# Side-chain swaps in an antibody Fv against a PH domain

The target was the PH domain of the PH domain-containing protein DDB_G0275795 from Dictyostelium discoideum.

Target sequence: PPILSGYLKKQGDKGLVRSFKKRWFLQRDTKLFYYEKEGDSEPYGFVNLPEMINVKTVDSGFELATPSRVYVFQVFKPSDLTYWTEGLKEFKK

Starting Fv, with heavy (HC) and light (LC) chains each numbered sequentially: VH: QVQLVQSGAEVKKPGASVKVSCKAFGYTFTKFDIHWVRQAPGQGLEWVGWIDPNSGETNYAQKFQGRVTMTRDTSISTAYMELSRLRSDDTAVYYCARQNGDMKWLIIWGQGTMVTVSS VL: DIQMTQSPSSVSASVGDRVTIACRASESVYANLNWYQQRPGKAPQLLIYAADTLRSGVPSRFSGSGSGTDFTLTINSLQPEDFATYYCQQGYSDDWTFGGGTKLEIK

Predicted structure:
Amino acid sequence: PPILSGYLKKQGDKGLVRSFKKRWFLQRDTKLFYYEKEGDSEPYGFVNLPEMINVKTVDSGFELATPSRVYVFQVFKPSDLTYWTEGLKEFKK
Amino acid sequence: QVQLVQSGAEVKKPGASVKVSCKAFGYTFTKFDIHWVRQAPGQGLEWVGWIDPNSGETNYAQKFQGRVTMTRDTSISTAYMELSRLRSDDTAVYYCARQNGDMKWLIIWGQGTMVTVSS
Amino acid sequence: DIQMTQSPSSVSASVGDRVTIACRASESVYANLNWYQQRPGKAPQLLIYAADTLRSGVPSRFSGSGSGTDFTLTINSLQPEDFATYYCQQGYSDDWTFGGGTKLEIK
Repeated sequence: PPILSGYLKKQGDKGLVRSFKKRWFLQRDTKLFYYEKEGDSEPYGFVNLPEMINVKTVDSGFELATPSRVYVFQVFKPSDLTYWTEGLKEFKK
Repeated sequence: QVQLVQSGAEVKKPGASVKVSCKAFGYTFTKFDIHWVRQAPGQGLEWVGWIDPNSGETNYAQKFQGRVTMTRDTSISTAYMELSRLRSDDTAVYYCARQNGDMKWLIIWGQGTMVTVSS
Repeated sequence: DIQMTQSPSSVSASVGDRVTIACRASESVYANLNWYQQRPGKAPQLLIYAADTLRSGVPSRFSGSGSGTDFTLTINSLQPEDFATYYCQQGYSDDWTFGGGTKLEIK
């Protein structure tokens, strides 16, 4: 299956106001790393895909649940929603 | 060039306090958490805690609760760790290190500050 | 706290050897396991993050594997600059912990 990559807005995990930040996502093997921008060598974090519990579509994006965290995403284009949610569900199967 | 530069070695008596500084260069200081890790002579690494330089929020290892205070001065891109009521087993090299994003690892380390506690 | 147990505590090896170092967590840390190299008199340096991902610039003779509680660091074809102490570290819990270290010495 195709390797997942692209920009998403990811909700931060600290502070009273958890704002959405633009991040470049790049699947590397079983991990979905995210970076400040495409081409960066140092990631800001990663999602460990094998521990993914579910993917749930919400208003303008989706949520990805893991044992340690629920990641909250917004998409830039409507087609990105299908791309990400179907791609993540395909990995889970 | 990204680096963390720490203050010089300190010699203290038991019961005193020490404050070690860690100045950041080459990146936006408030963007990443600063951790403190110590290493007693001939021993392994021991995590002390972290500070979020943006908010000032901290998290300390249970062992150091009540004795450590981490602060920062954003105007000079400097983090501080203060350890009080020093005892001889606090003798160690104290490192500051930067956490990248919300990942749980340390990518840039300071050179270390030797703190010696002796009577 | 999550205890991190490294084994062995020291190992003697020759240049060219293949060396493996184990790290075991007292409870699952999933992929939140990192490896550091510390040369004598120097600060630790990140080598591997997320269990198996090499930091940019780290030679390919290093590799990490494992998930959950059992992890290994492997050095294929040991080089003179690899003689150092290696630490694993979990960042899963609020309180981070390091393994006790493995000192790799020249035989």

All structures and binding effects described here were computed, and would need confirmation by experiment.

## 1. Glutamine in place of HC Asp52

Introducing glutamine here was predicted to leave binding intact. In CDR-H2, the aspartate had formed a salt bridge with target Lys14, whereas glutamine only grazed target Lys14 and Gly15. A new hydrogen bond from HC Gln99 to the same lysine may have compensated. The starting design remained the current lead.

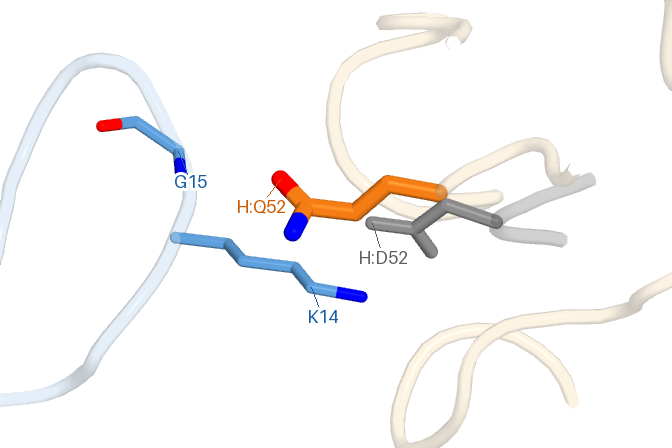
Glutamine (orange) in place of HC Asp52 (gray), with target Lys14 and Gly15 (blue). Throughout, dashed lines are the polar contacts of just the one model drawn; the discussion ignores those that don't recur across predictions.

## 2. Serine in place of LC Tyr30

For the serine variant, the computed verdict was an equivalent binder. The CDR-L1 tyrosine had rested against target Glu51 and Pro67, while serine hydrogen-bonded to target Asn48 and Glu51. Polar contacts apparently stood in for ring packing without adding anything, and the swap was not kept.

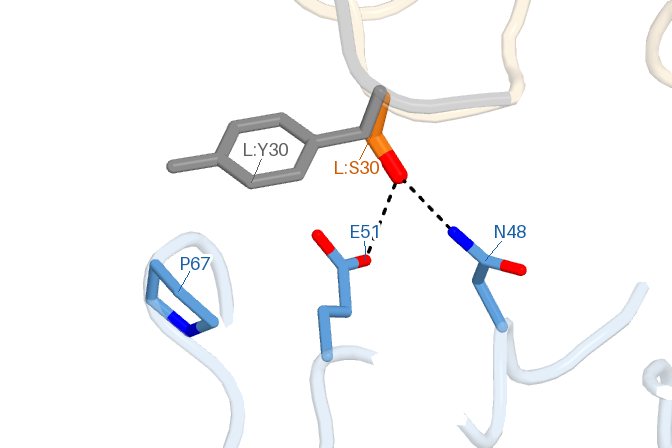
Serine in place of LC Tyr30, with target Asn48, Glu51 and Pro67.

## 3. Methionine in place of LC Asn32

Methionine at this CDR-L1 position left the Fv an equally good binder in the prediction. Like asparagine, it only brushed target Phe46, so its hydrophobic length found little use. Contacts elsewhere shifted in both directions: HC Met103 reached target Pro43, for example, while LC Arg55 lost its salt bridge to target Glu42. The current lead was unchanged.

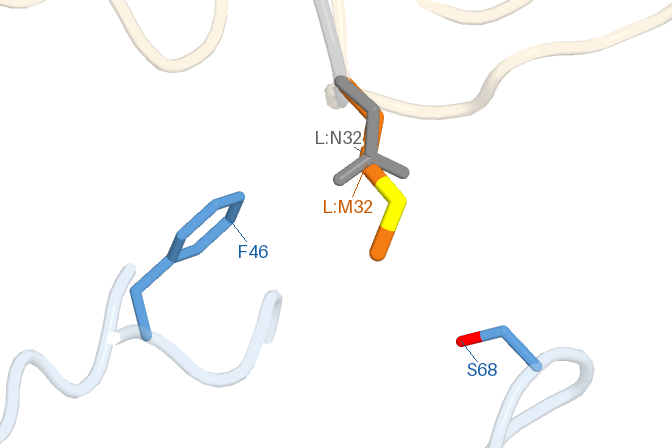
Methionine in place of LC Asn32, with target Phe46 and Ser68.

## 4. Arginine in place of HC Glu57 and serine in place of HC Trp105

When these swaps were made together, predicted binding improved greatly. HC position 57, in CDR-H2, had no lasting target contact before or after. In CDR-H3, tryptophan had lain against target Pro43 and Phe46, and serine gave up that packing. HC Asp102 took over from HC Asn100 in packing against target Tyr44, and HC Ile107 settled against target Glu42, which lost its salt bridge to LC Arg55.

These contacts did not readily explain so large a gain. Removing the bulky ring may have let the loop sit better, or the charge reversal may have acted at a distance, but neither swap could be credited alone. Both were carried forward in the current lead.

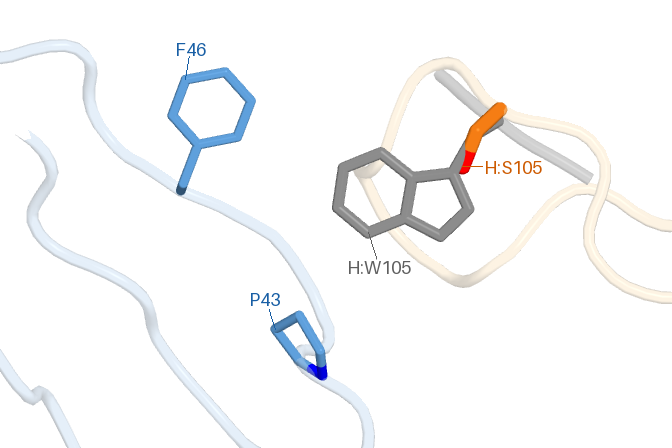
Serine in place of HC Trp105, with target Pro43 and Phe46.

## 5. Glutamate in place of HC Arg57 and glycine in place of HC Met103

The modelled effect of this pair on binding was strongly detrimental. The CDR-H3 methionine had covered target Tyr44, Gly45 and Phe46. Glycine kept only the backbone hydrogen bond to target Tyr44, and HC Asp102 also stopped packing against that tyrosine. The restored glutamate just skimmed target Gly15.

Lost packing and a more flexible loop were plausible causes, although undoing the earlier charge reversal could also have mattered. The variant was discarded.

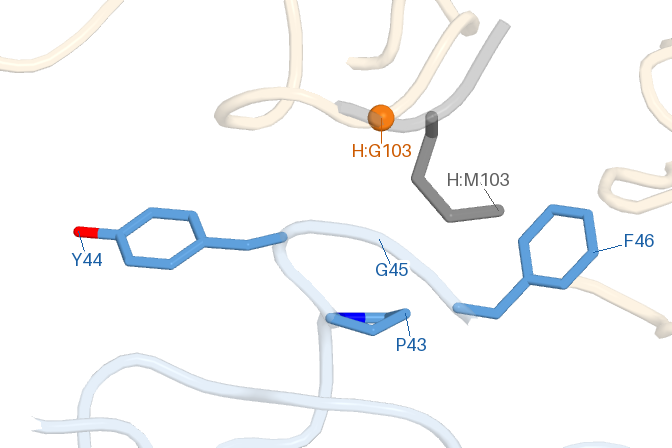
Glycine in place of HC Met103, with target Pro43, Tyr44, Gly45 and Phe46.

## 6. Tyrosine in place of HC Asn100 and methionine in place of LC Tyr30

Introducing both residues was predicted to leave binding about the same. HC Asn100, in CDR-H3, had hydrogen-bonded to the backbone of target Pro43, while tyrosine made only glancing contact there. The LC methionine preserved the packing against target Glu51.

HC Asp102 lost its salt bridge to target Arg69, and HC Met103 exchanged its packing and backbone bond with target Tyr44 for contact with target Phe33. The contacts did not show why these losses cost so little. Neither swap was kept.

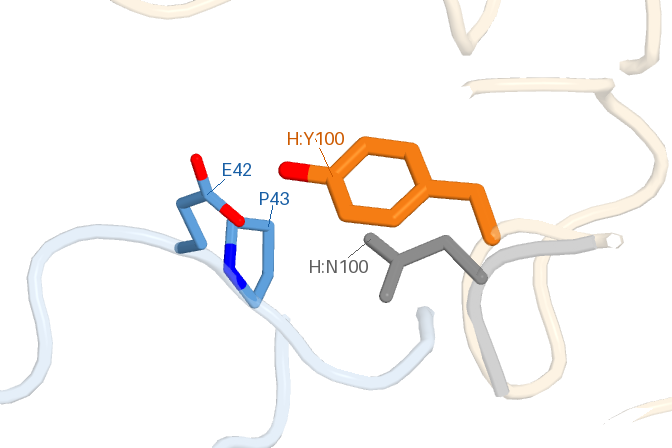
Tyrosine in place of HC Asn100, with target Glu42 and Pro43.

## 7. Glutamate in place of LC Asn32

Glutamate left the Fv a stronger predicted binder. Asparagine had scarcely reached target Phe46 and Glu51, but glutamate packed against the phenylalanine. The gain came even though LC Asp52 now lay near the like charge of target Asp29.

Length alone was an unlikely explanation, because methionine had not helped here, albeit in an earlier lead. The carboxylate may have oriented the side chain so that it met the ring. This variant became the current lead.

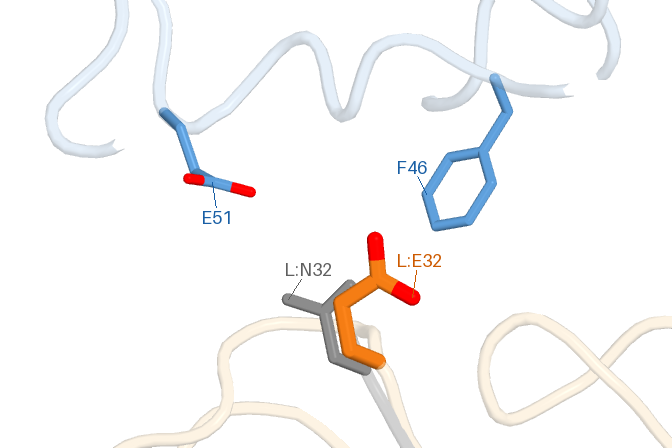
Glutamate in place of LC Asn32, with target Phe46 and Glu51.

## 8. Threonine in place of LC Ser56

For the threonine variant, the prediction was an equivalent binder. The CDR-L2 serine had hydrogen-bonded through its backbone to target Glu42, whereas threonine touched target Ser41 and Glu42 only lightly. That bond appeared to contribute little, and the current lead stood.

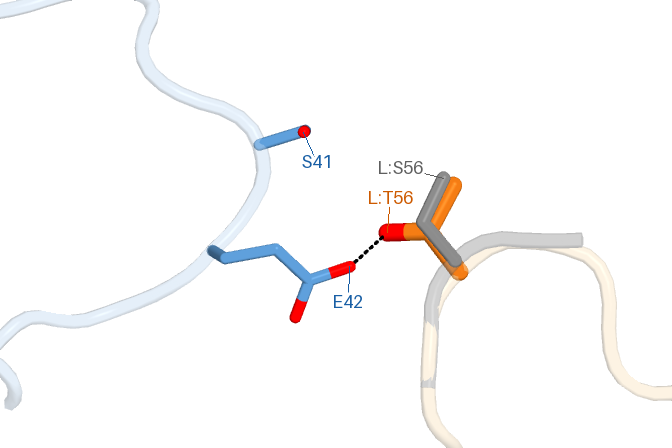
Threonine in place of LC Ser56, with target Ser41 and Glu42.

## 9. Tryptophan in place of LC Arg55

Tryptophan at this CDR-L2 position made the Fv a weaker binder in the model. It packed against target Glu42, which arginine had only grazed in the current lead, but LC Ala50 lost its packing against target Phe33. The large ring may have displaced the loop, and removing a positive charge near a glutamate may have added to the cost. Arginine was retained.

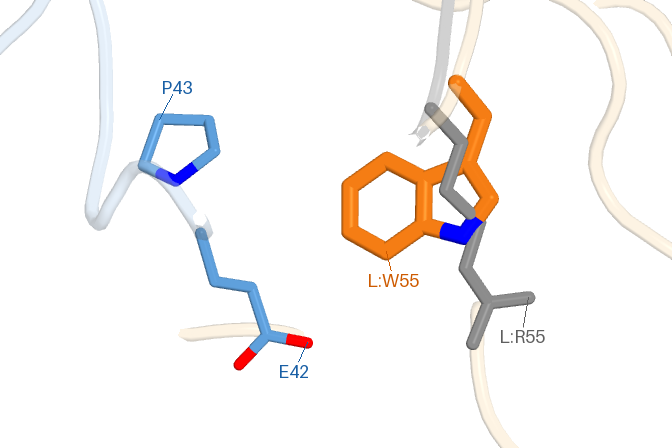
Tryptophan in place of LC Arg55, with target Glu42 and Pro43.

## 10. Lysine in place of LC Ala31 and valine in place of LC Ala50

With both alanines replaced, computed binding worsened sharply. LC Ala31, in CDR-L1, had fitted against target Phe46 and Asn48, while lysine instead brought a positive charge close to target Lys31. In CDR-L2, valine still packed against target Lys31 and Phe46, but lost alanine's backbone hydrogen bond to that lysine and its contact with target Phe33.

LC Tyr49 also left target Phe33, and HC Asn100 and Met103 lost their hydrogen bonds to the target backbone. Repulsion and crowding could both have disturbed the fit, though their shares could not be separated. The pair was rejected.

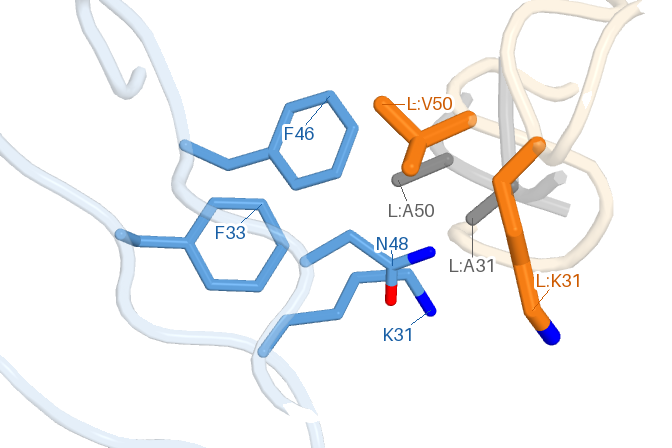
Lysine in place of LC Ala31 and valine in place of LC Ala50, with target Lys31, Phe33, Phe46 and Asn48.

## 11. Glutamine in place of HC Met103

The effect of glutamine on predicted binding was detrimental. Methionine had lain along target Pro43, Tyr44, Gly45 and Phe46. Glutamine preserved the backbone hydrogen bond to target Tyr44 but packed only against target Phe46. Since the side chains are similar in size, this single swap suggested that the patch preferred a nonpolar partner, consistent with the glycine result in variant 5. Methionine stayed.

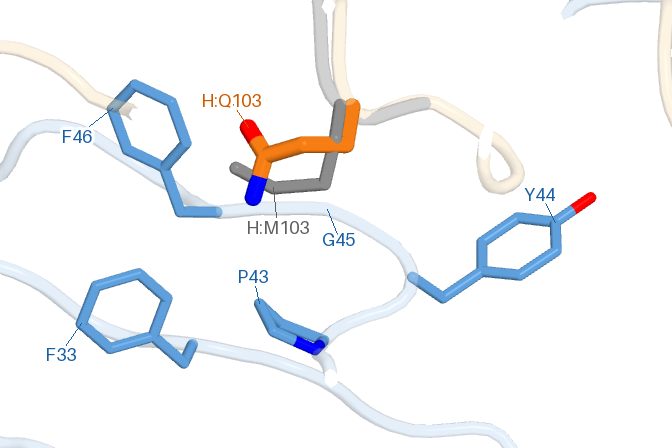
Glutamine in place of HC Met103, with target Phe33 and Pro43 through Phe46.

## 12. Glutamate in place of HC Asp102

Introducing the longer acid into CDR-H3 was predicted to preserve binding. Glutamate kept the salt bridges to target Lys10 and Arg69, the hydrogen bond to target Tyr34 and the backbone bond to target Tyr44. It added packing and a hydrogen bond to the backbone of target Asp13, whose like charge remained close, and HC Lys104 formed a salt bridge with that residue. The site seemed to accept either acid, and the current lead kept aspartate.

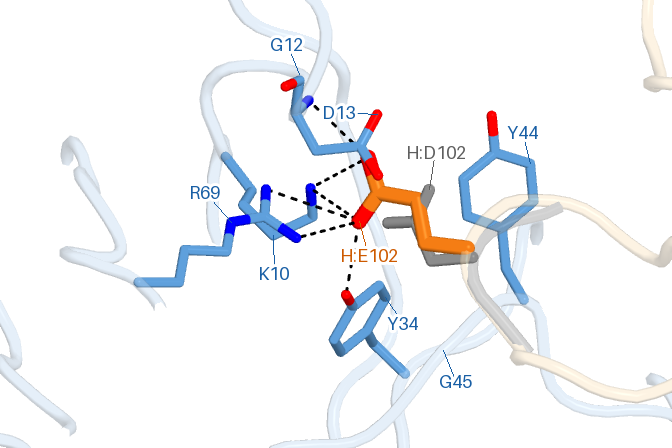
Glutamate in place of HC Asp102, with target Lys10, Asp13, Tyr34, Tyr44 and Arg69.

## 13. Valine in place of HC Ile107 and phenylalanine in place of LC Ser56

The computed verdict on this pair was a comparable binder. The shorter valine in CDR-H3 largely withdrew from target Glu42, and phenylalanine traded serine's backbone bond to that glutamate for packing against target Ser41. LC Arg55 regained its salt bridge with target Glu42, perhaps balancing the losses. Neither swap was carried forward.

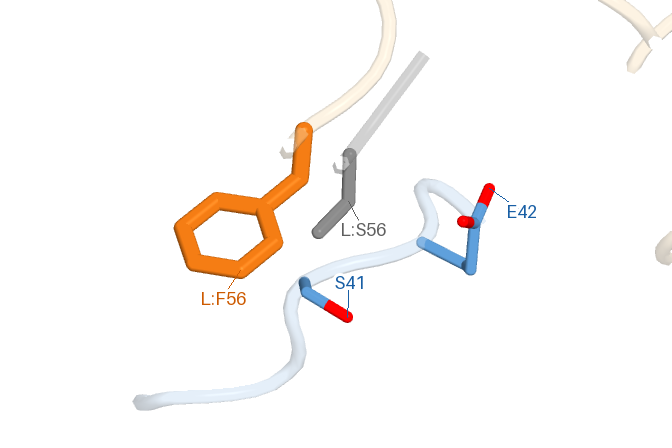
Phenylalanine in place of LC Ser56, with target Ser41 and Glu42.

## 14. Tryptophan in place of HC Asp102 and aspartate in place of LC Thr53

These swaps left the Fv a far weaker predicted binder. Tryptophan kept the backbone bond to target Tyr44 and leaned against target Asp13, but lost the interactions with target Lys10, Arg69 and Tyr34. The new CDR-L2 aspartate maintained threonine's packing against target Phe33 and added salt bridges to target Arg28 and Lys31.

The contacts pointed to the missing HC carboxylate as the likelier cause, though neither swap was tested alone. Both were dropped.

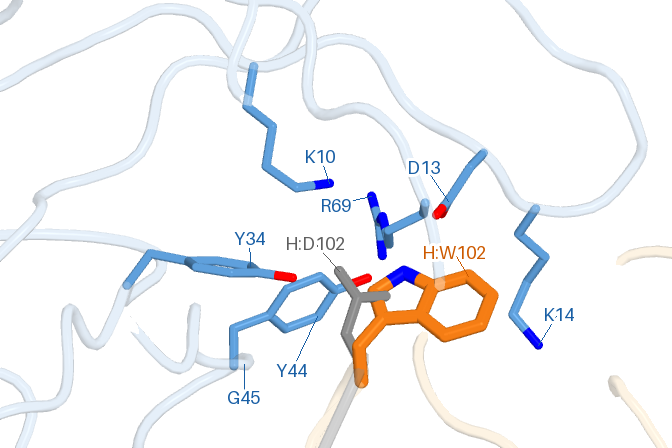
Tryptophan in place of HC Asp102, with target Lys10, Asp13, Tyr34, Tyr44 and Arg69.

## 15. Tyrosine in place of HC Ile107 and asparagine in place of LC Tyr92

With this pair introduced, modelled binding held. The HC tyrosine lay against target Glu42 as isoleucine had, while asparagine in CDR-L3 gave up the contact with target Ser68. That contact seemed dispensable, unless the other swap offset its loss. The current lead was unchanged.

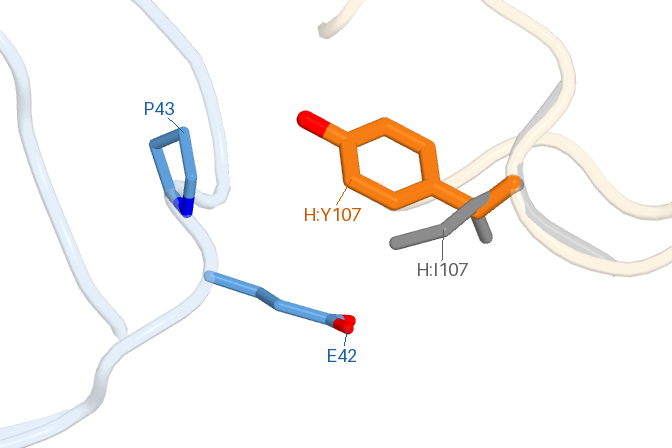
Tyrosine in place of HC Ile107, with target Glu42 and Pro43.

## 16. Histidine in place of HC Asp102 and serine in place of LC Tyr92

The predicted effect of these swaps on binding was detrimental. Histidine retained the hydrogen bond to target Tyr34 and the contacts with target Tyr44, but not the salt bridges to target Lys10 and Arg69. Serine lost touch with target Ser68. Because variant 15 had tolerated that same loss, the missing negative charge was the more probable cause. The variant was not kept.

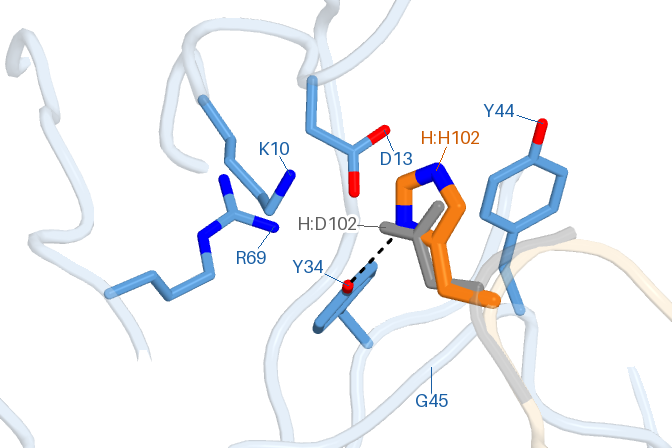
Histidine in place of HC Asp102, with target Lys10, Tyr34, Tyr44 and Arg69.

## The final design and what the target favored

The best design was variant 7, which carried arginine in place of HC Glu57, serine in place of HC Trp105 and glutamate in place of LC Asn32. It was predicted to bind far better than the starting Fv, and its interface was modelled with confidence.

Final sequence: VH: QVQLVQSGAEVKKPGASVKVSCKAFGYTFTKFDIHWVRQAPGQGLEWVGWIDPNSGRTNYAQKFQGRVTMTRDTSISTAYMELSRLRSDDTAVYYCARQNGDMKSLIIWGQGTMVTVSS VL: DIQMTQSPSSVSASVGDRVTIACRASESVYAELNWYQQRPGKAPQLLIYAADTLRSGVPSRFSGSGSGTDFTLTINSLQPEDFATYYCQQGYSDDWTFGGGTKLEIK

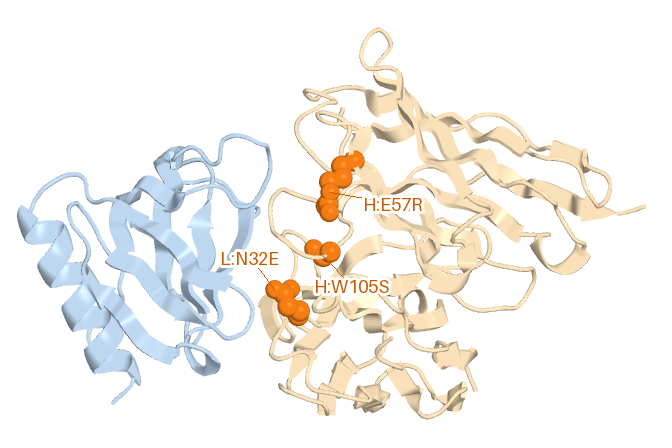
The final complex, with the target in pale blue, the Fv in pale orange and the side chains that differ from the start as orange spheres.

The predictions favored a CDR-H3 that paired its backbone with target Tyr44 and offered an acid at HC position 102, either aspartate or glutamate, to target Lys10, Arg69 and Tyr34. Beside it, they favored the long, nonpolar HC Met103 across target Pro43 to Phe46. Serine at HC 105 and arginine at HC 57 were supported only as a pair.

Around target Lys31, Phe33 and Phe46, the models preferred small residues at LC 31 and 50 and glutamate at LC 32. HC positions 52, 100 and 107 and LC positions 30, 56 and 92 each tolerated at least one alternative. The predictions argued against removing the charge at HC 102, putting glycine or a polar residue at HC 103, placing tryptophan at LC 55, or combining a positive charge at LC 31 with added bulk at LC 50.